The target was the CRISPR-associated endonuclease Cas2 from Achromobacter.

Target sequence: MAHYFIAYDLTNASQERYQELEDLIESLGTSVHLQYSVFYLRSNMELKALRDTIGTKINKNEKLMVIDAKNCIGKGHGNDWDTLLAVWKRP

Starting binder sequence: SNIIIYTSKLEDNKGRKYTVIVSKKNPTDEEFVIRVYEGDGRISLGVERIKRKAKSDKLTPKEIEDAVNRVLKKRAEKDPEYKGVTVKSITQ

Here is the predicted structure of the unmutated complex.
């Protein structure tokens, strides 16, 4: 299993478009929604496959980044960071 | 955009608890969106959809359990954390 961070920047998107993107990301593995436009995702998918799949919901002038992470440090997430670490540490 | 119809809590065969949020995109849709979380709603395991032809806005316990078990089966394919994990129908 790999540890991904998914960051996106939508332009003038409706709440419906945000929800559709969130649902898609959540369907791809075990995830924690860390920030408005940042997810942690534990998945067996390859990096390129994740970018391509999530990218189907990203328009030309919008941004998507998928990061395959070896470690992470955060500040300000409170209990959500403890939740992330609990999922991260799973075998 | 999504209208929450209700929330359910389920337990698997290993004692792990799940929070399930049942919603619709629009009030008139036949499709329910079932969002599955481990624990209290912070760890997302996935999303399932059920298209319902019945006139009721409430899914049966069996329909909810089947949707959750499909999510768990998808996780279990390559995540050992969820191997052999099912939520069970109450048959009593």
């Amino acid at each position: 299993m790999a540890h991904y961070f998914i960051a996106y920047d939508l332009t003038n998107a409706s709440q419906e478009r945000y929800q559709e993107l969130e649902d898609l990301i959540e369907s791809l593995g075990t995830s924690v929604h860390l920030q408005y436009s940042v997810f942690y995702l534990r998945s067996n998918m390859e990096l390129k496959a994740l970018r391509d799949t999530i990218g189907t919901k990203i328009n030309k002038n919008e941004k998507l980044m998928v990061i395959d992470a070896k470690n992470c440090i955060g500040k300000g997430h409170g209990n959500d960071w403890d939740t992330l670490l609990a999922v991260w540490k799973r075998p | 955009s999504n209208i929450i119809i209700y929330t359910s809590k389920l337990e698997d065969n290993k004692g792990r608890k799940y929070t399930v949020i049942v919603s619709k995109k629009n009030p008139t849709d036949e499709e329910f969106v079932i969002r599955v979380y481990e624990g209290d709603g912070r760890i997302s395991l996935g999303v399932e959809r059920i298209k319902r032809k019945a006139k009721s806005d409430k899914l049966t316990p069996k329909e909810i359990e089947d949707a959750v078990n499909r999510v768990l089966k998808k996780r279990a394919e390559k995540d050992p954390e969820y191997k052999g994990v099912t939520v069970k129908s109450i048959t009593q």

Nothing here was measured: the structures were computed, and every outcome was inferred from them.

## Variant 1: Arg35→Met

Introduced into the starting binder, which served as the first parent, Arg35→Met produced a large loss in predicted binding. Arg35, on the binder's third strand, had rested against Gln19 and formed a salt bridge with Asp23, both on a target helix. Methionine keeps a long, flexible chain but has no charge, and the variant could not be placed on the target with confidence. This suggested that the charge pairing mattered more than the packing. The parent was retained.

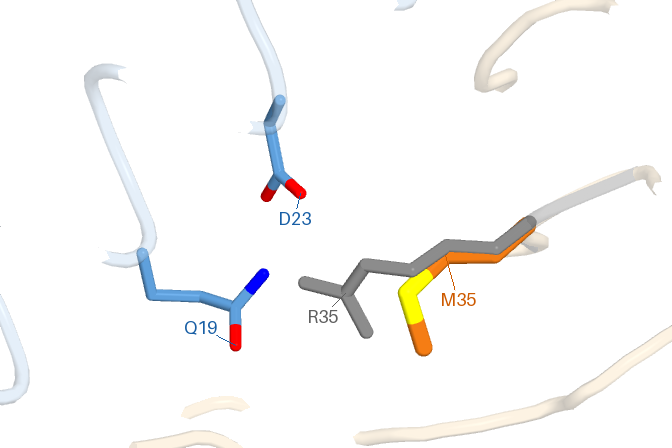
Arg35→Met near target Gln19 and Asp23, with the variant laid onto the parent's pose, the old side chain in gray, the new one in orange and target residues in blue. Dashes in these pictures mark polar contacts in a single prediction; some don't hold up in repeat predictions, and the text doesn't count them.

## Variant 2: Arg75→Phe

When Arg75→Phe was made in the binder, modelled binding weakened. Arg75, on the binder's helix, had lain against target Gly29, and phenylalanine touched both Gly29 and Thr30. Contacts shifted elsewhere too: binder Ser44 gained a hydrogen bond to target Glu26 but lost its backbone pairing with target Ser31. A rigid ring may have been hard to accommodate without disturbing the neighbouring strand. The change was dropped.

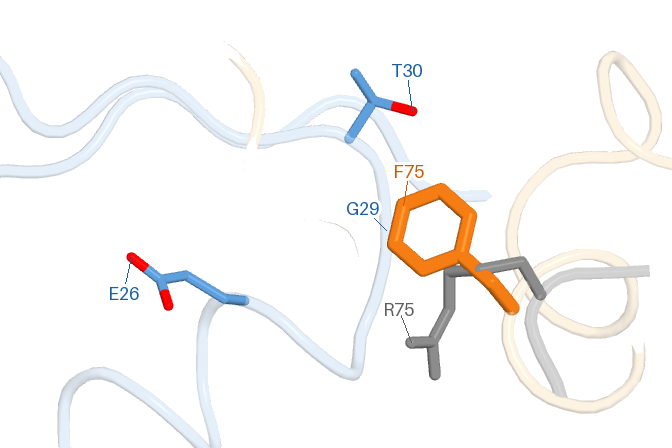
Arg75→Phe near target Glu26, Gly29 and Thr30, with the parent laid onto the variant's pose.

## Variant 3: Glu38→Ala

For Glu38→Ala, the computed verdict was a large loss. Glu38, on the binder's third strand, had formed a salt bridge with Arg90 near the target's C-terminus. Alanine has neither the reach nor the charge to do this, and no reliable binding arrangement emerged. The long acidic side chain seemed to help hold the binder in place, and the parent stayed as it was.

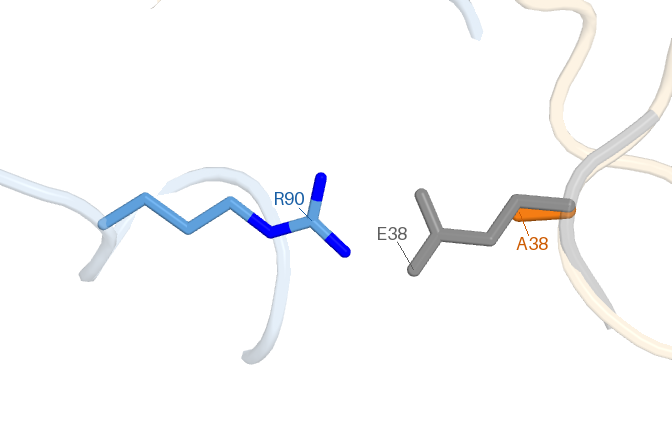
Glu38→Ala near target Arg90, with the variant laid onto the parent's pose.

## Variant 4: Glu81→Tyr

Placed in the parent, Glu81→Tyr produced a gain in predicted binding. Position 81 lies in the loop after the binder's helix, and both side chains sat against target Arg90. An aromatic ring offers arginine a broad, flat surface, which may have made for better packing. New hydrogen bonds also appeared, from binder Ser44 to target Glu26 and from binder Arg75 to that residue's backbone. This variant became the parent.

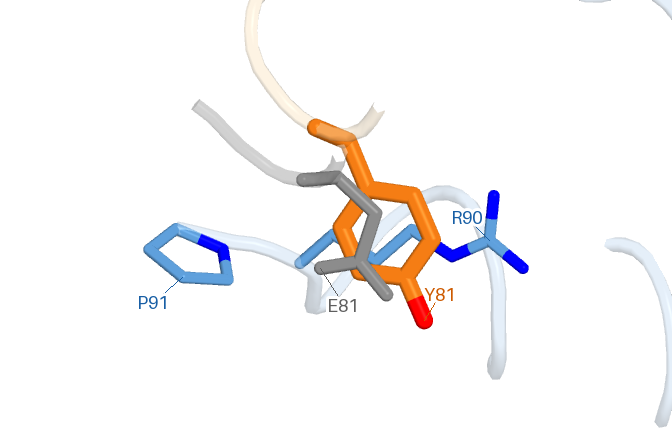
Glu81→Tyr with target Arg90 and Pro91.

## Variant 5: Asp79→Asn

With Asp79→Asn in the binder, expected binding weakened sharply. Asp79, in the same loop, had packed against target Met1 and Arg42, hydrogen-bonded to target Thr30 and formed a salt bridge with that arginine. Asparagine is almost the same size and can still hydrogen-bond, yet the variant had no dependable position on the target. The negative charge was therefore the likely requirement. The change was discarded.

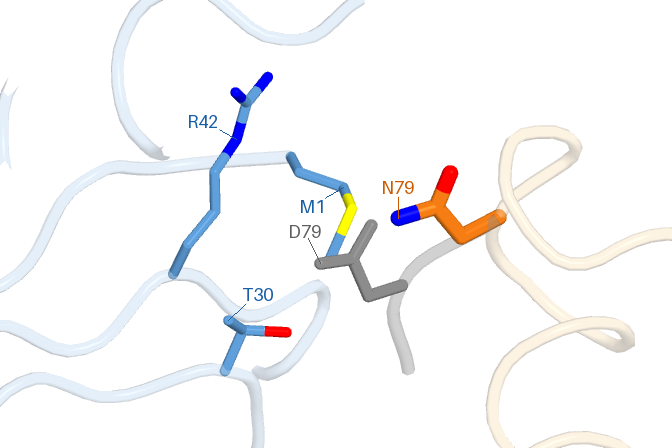
Asp79→Asn with target Met1, Thr30 and Arg42.

## Variant 6: Pro80→Tyr

The predicted verdict on Pro80→Tyr was a gain. In the binder's loop, proline had touched only target Met1. Tyrosine kept that contact and reached the target's last residue, Pro91, packing against it and hydrogen-bonding to its backbone. The added reach may have helped, but so may the removal of proline, whose ring restricts the backbone. Tyr80 was carried forward alongside Tyr81.

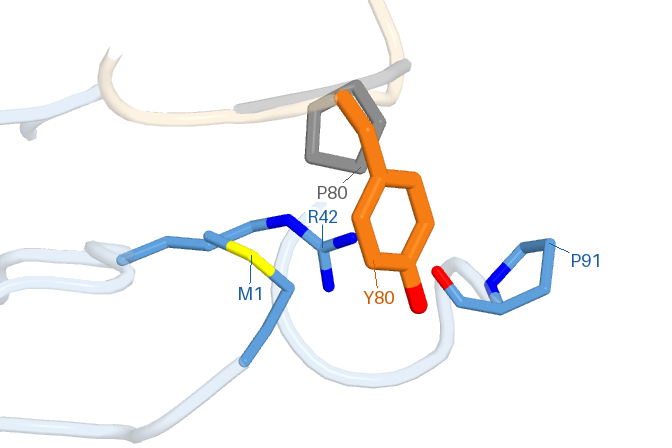
Pro80→Tyr with target Met1, Arg42 and Pro91.

## Variant 7: Tyr81→Ala

Made in the new parent, Tyr81→Ala produced a loss in modelled binding. Where the loop tyrosine had lain against target Arg90, alanine only grazed it. The neighbouring binder Tyr80 also lost its hold on target Pro91. Together with the earlier replacement of glutamate, this suggested that the ring itself was useful, and that merely removing the acid was not enough. Tyr81 was kept.

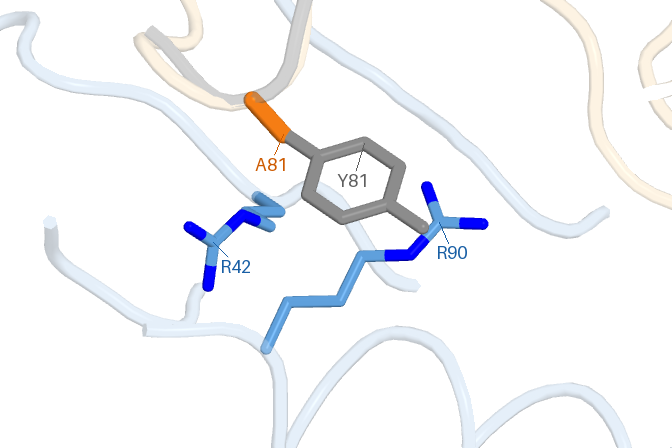
Tyr81→Ala with target Arg42 and Arg90.

## Variant 8: Tyr37→Lys

When Tyr37→Lys was introduced, predicted binding stayed about the same. Tyr37, on the binder's third strand, had made no lasting contact with the target, whereas lysine formed a salt bridge with target Glu26. However, binder Ser44 lost its hydrogen bond to Glu26, and binder Arg75 lost its bonds to the backbone of target Glu26 and Gly29. The new pairing appeared to replace existing interactions instead of adding to them, and it was not adopted.

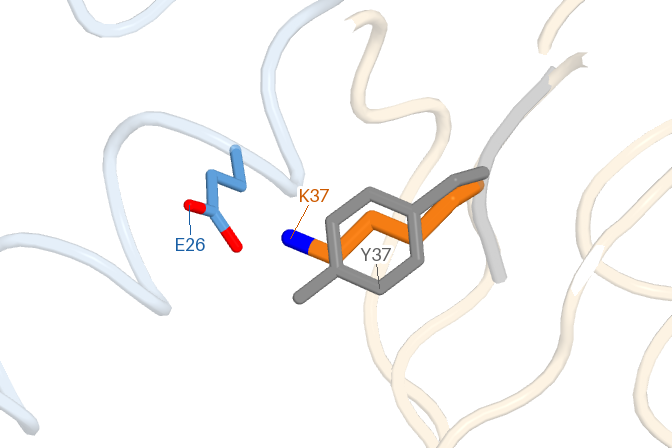
Tyr37→Lys with target Glu26.

## Variant 9: Ser44→Pro

Ser44→Pro was evaluated next, and the computed verdict was a large loss. Ser44, on the binder's fourth strand, had packed against and hydrogen-bonded to target Glu26, while its backbone paired with Ser31 on a target strand. Proline lacks both the hydroxyl and the backbone NH, and it fits poorly in a regular strand. No convincing complex was found, probably because this strand pairing was disrupted. Serine remained.

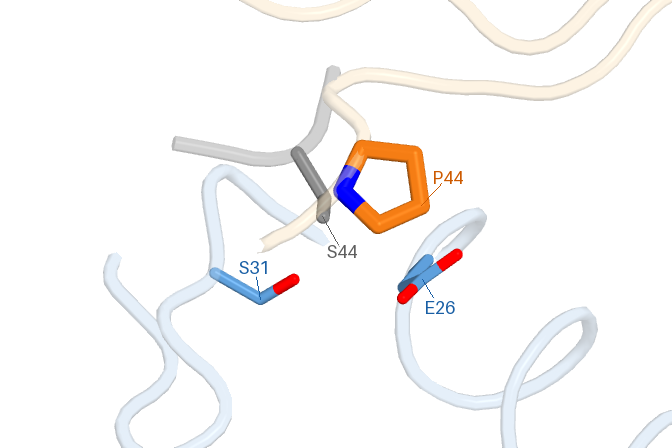
Ser44→Pro near target Glu26 and Ser31, with the variant laid onto the parent's pose.

## Variant 10: Glu38→Asp

Introduced into the parent, Glu38→Asp produced a large loss in expected binding. Aspartate, one methylene shorter, still formed the salt bridge from the third strand to target Arg90. Other salt bridges were lost, however: binder Lys25 with target Glu16, binder Arg35 with target Asp23, and binder Arg42 with target Asp80. New contacts from the binder's loop tyrosines to target Asn44 and Pro91 did not compensate. The binder may have shifted to bring the shorter acid within reach, implying that length mattered as well as charge. Glu38 was kept.

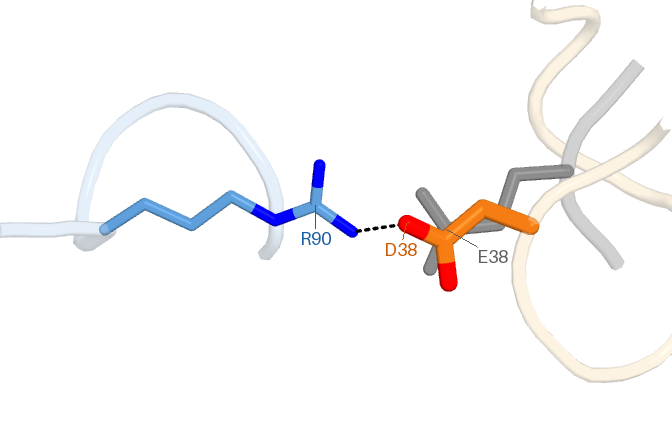
Glu38→Asp with target Arg90.

## Variant 11: Val47→Ile

With Val47→Ile in place, modelled binding was essentially unchanged. Both residues packed against target Asp23 from the binder's fourth strand, and the only loss elsewhere was a contact between binder Arg42 and target Asn79. Valine and isoleucine are both β-branched and suit a strand, and the extra carbon apparently found nothing useful to touch. The parent kept valine.

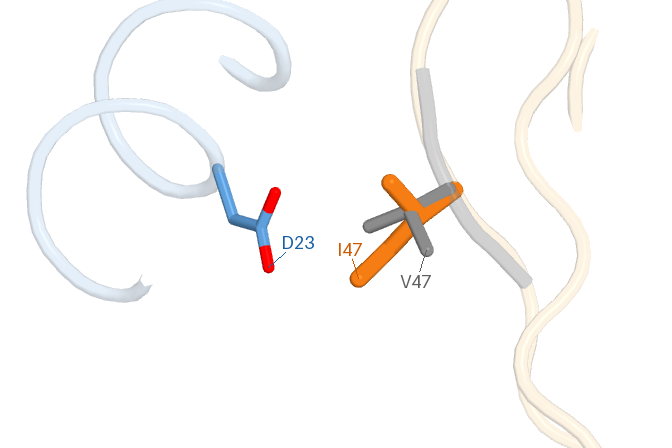
Val47→Ile with target Asp23.

## Variant 12: Arg75→Phe

Tried again, now alongside Tyr80 and Tyr81, Arg75→Phe drew a predicted verdict of a loss. In this parent, the helix arginine had packed against target Gly29 and Thr30 and hydrogen-bonded to the backbone of target Glu26 and Gly29. Phenylalanine preserved the packing but not the bonds, and binder Tyr80 came away from target Pro91. As before, contacts beyond the changed site suffered, consistent with an awkward fit for the ring. The change was again dropped.

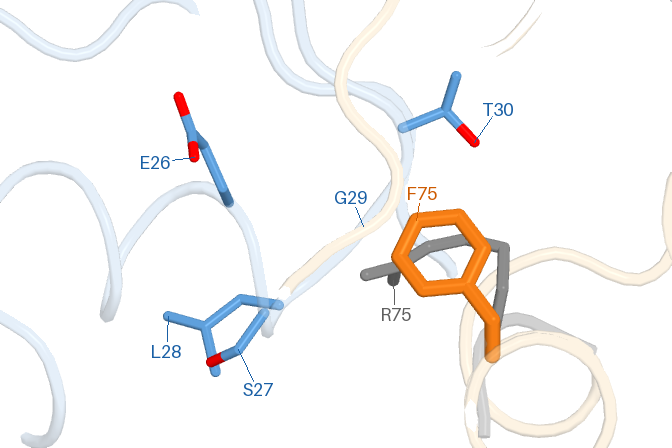
Arg75→Phe with the target stretch from Glu26 to Thr30.

## Variant 13: Arg75→Ala

Put into the same parent, Arg75→Ala produced a gain in predicted binding. Alanine gave up all of the arginine's contacts and had no persistent ones of its own. Instead, binder Lys78 settled against target Gly29, and binder Arg42 gained a hydrogen bond to the backbone of target His33 while leaving target Asn79. Arginine's hydrogen bonds were thus dispensable, and their loss alone was unlikely to explain the phenylalanine result. A small, helix-favouring residue may have let the surrounding parts fit better. This variant became the parent.

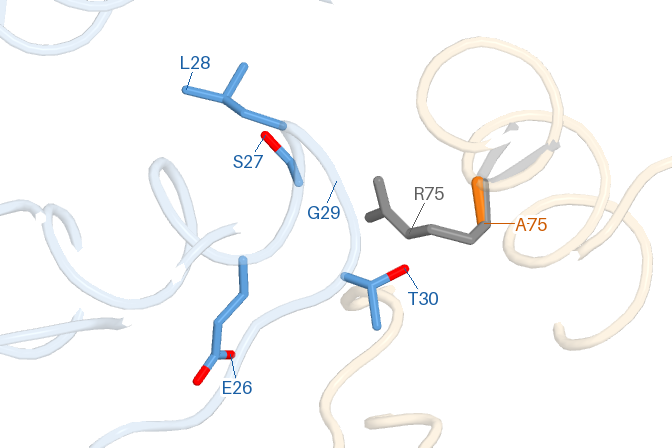
Arg75→Ala with the target stretch from Glu26 to Thr30.

## Variant 14: Tyr80→Arg

When Tyr80→Arg was made, computed binding stayed about the same. The loop tyrosine had touched target Met1 and Pro91 and hydrogen-bonded to the Pro91 backbone, while arginine merely brushed Met1. The contacts did not explain why this cost so little. One reading was that the earlier gain at position 80 owed more to removing proline than to reaching Pro91. Tyr80 stayed.

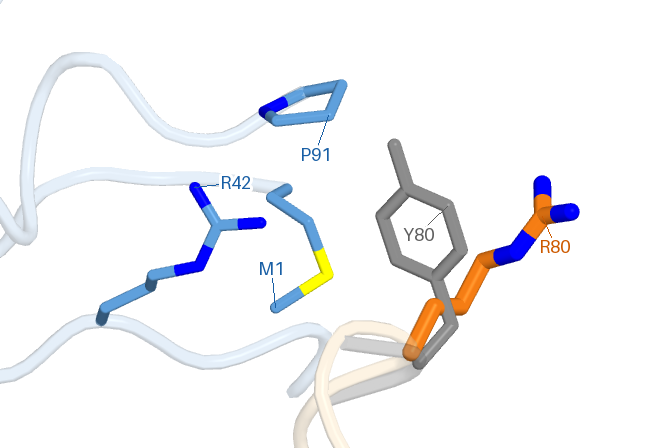
Tyr80→Arg with target Met1, Arg42 and Pro91.

## Variant 15: Tyr82→Phe

For Tyr82→Phe, the modelled verdict was neutral. Removing the hydroxyl from this binder loop residue eliminated a hydrogen bond to target Arg90 but left the ring against target Thr30. The bond seemed to add little, perhaps because binder Glu38 and Tyr81 already engaged Arg90. The change was not carried forward.

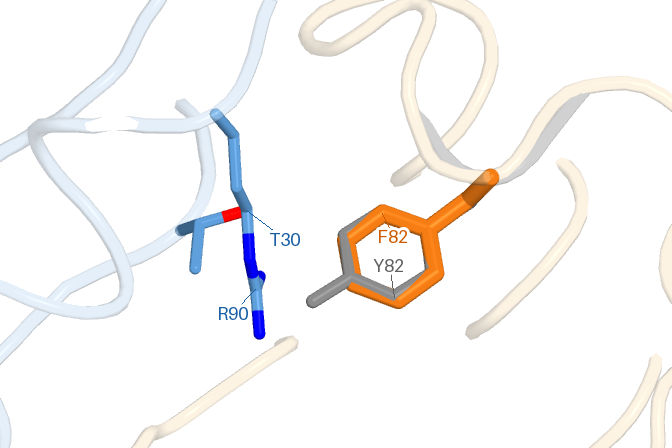
Tyr82→Phe with target Thr30 and Arg90.

## Variant 16: Tyr80→His

Introduced into the parent, Tyr80→His produced no net change in predicted binding. Histidine kept the contact with target Met1 and the hydrogen bond to the backbone of target Pro91, but its smaller ring no longer packed against Pro91. Like the arginine variant, it suggested that this loop position tolerated quite different side chains. The parent was retained.

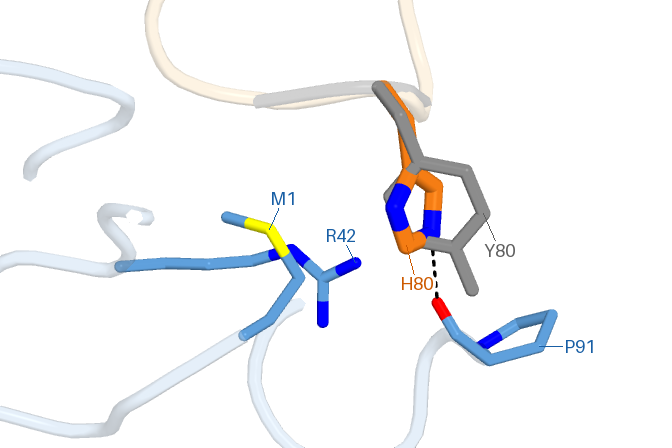
Tyr80→His with target Met1, Arg42 and Pro91.

## The resulting design

The best design overall was variant 13, carrying Arg75→Ala/Pro80→Tyr/Glu81→Tyr. It was predicted to bind far better than the starting binder, and its interface was modelled with confidence.

Final binder sequence: SNIIIYTSKLEDNKGRKYTVIVSKKNPTDEEFVIRVYEGDGRISLGVERIKRKAKSDKLTPKEIEDAVNRVLKKAAEKDYYYKGVTVKSITQ

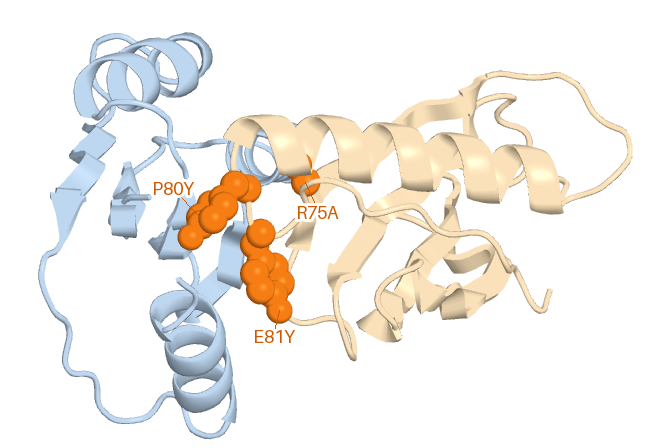
The whole final complex, with the target in pale blue, the binder in pale orange and the side chains that differ from the start as orange spheres.

## What the predictions favored

The predictions favored a binder that matched the target's charges at the proper distance: Arg35 opposite target Asp23, Glu38 opposite target Arg90, and Asp79 opposite target Arg42. They also favored a residue at binder position 44 that could pair its backbone with target Ser31, as serine did. Binder Lys25, Arg42 and Arg49 formed further salt bridges to target Glu16, Asp80 and Asp23, and binder Ile43 packed against target Thr83 and Val87, but these positions were never varied.

In the binder's helix and following loop, the models preferred a small residue at 75, near target Gly29, and an aromatic ring at 81, against target Arg90. Tyrosine, arginine and histidine served about equally at 80, as did tyrosine and phenylalanine at 82 and valine and isoleucine at 47.

The predictions argued against neutralizing positions 35, 38 or 79, shortening the acid at 38, having proline at 44 or 80, and placing phenylalanine at 75. An added salt bridge to target Glu26 brought no predicted benefit when it came at the expense of existing hydrogen bonds.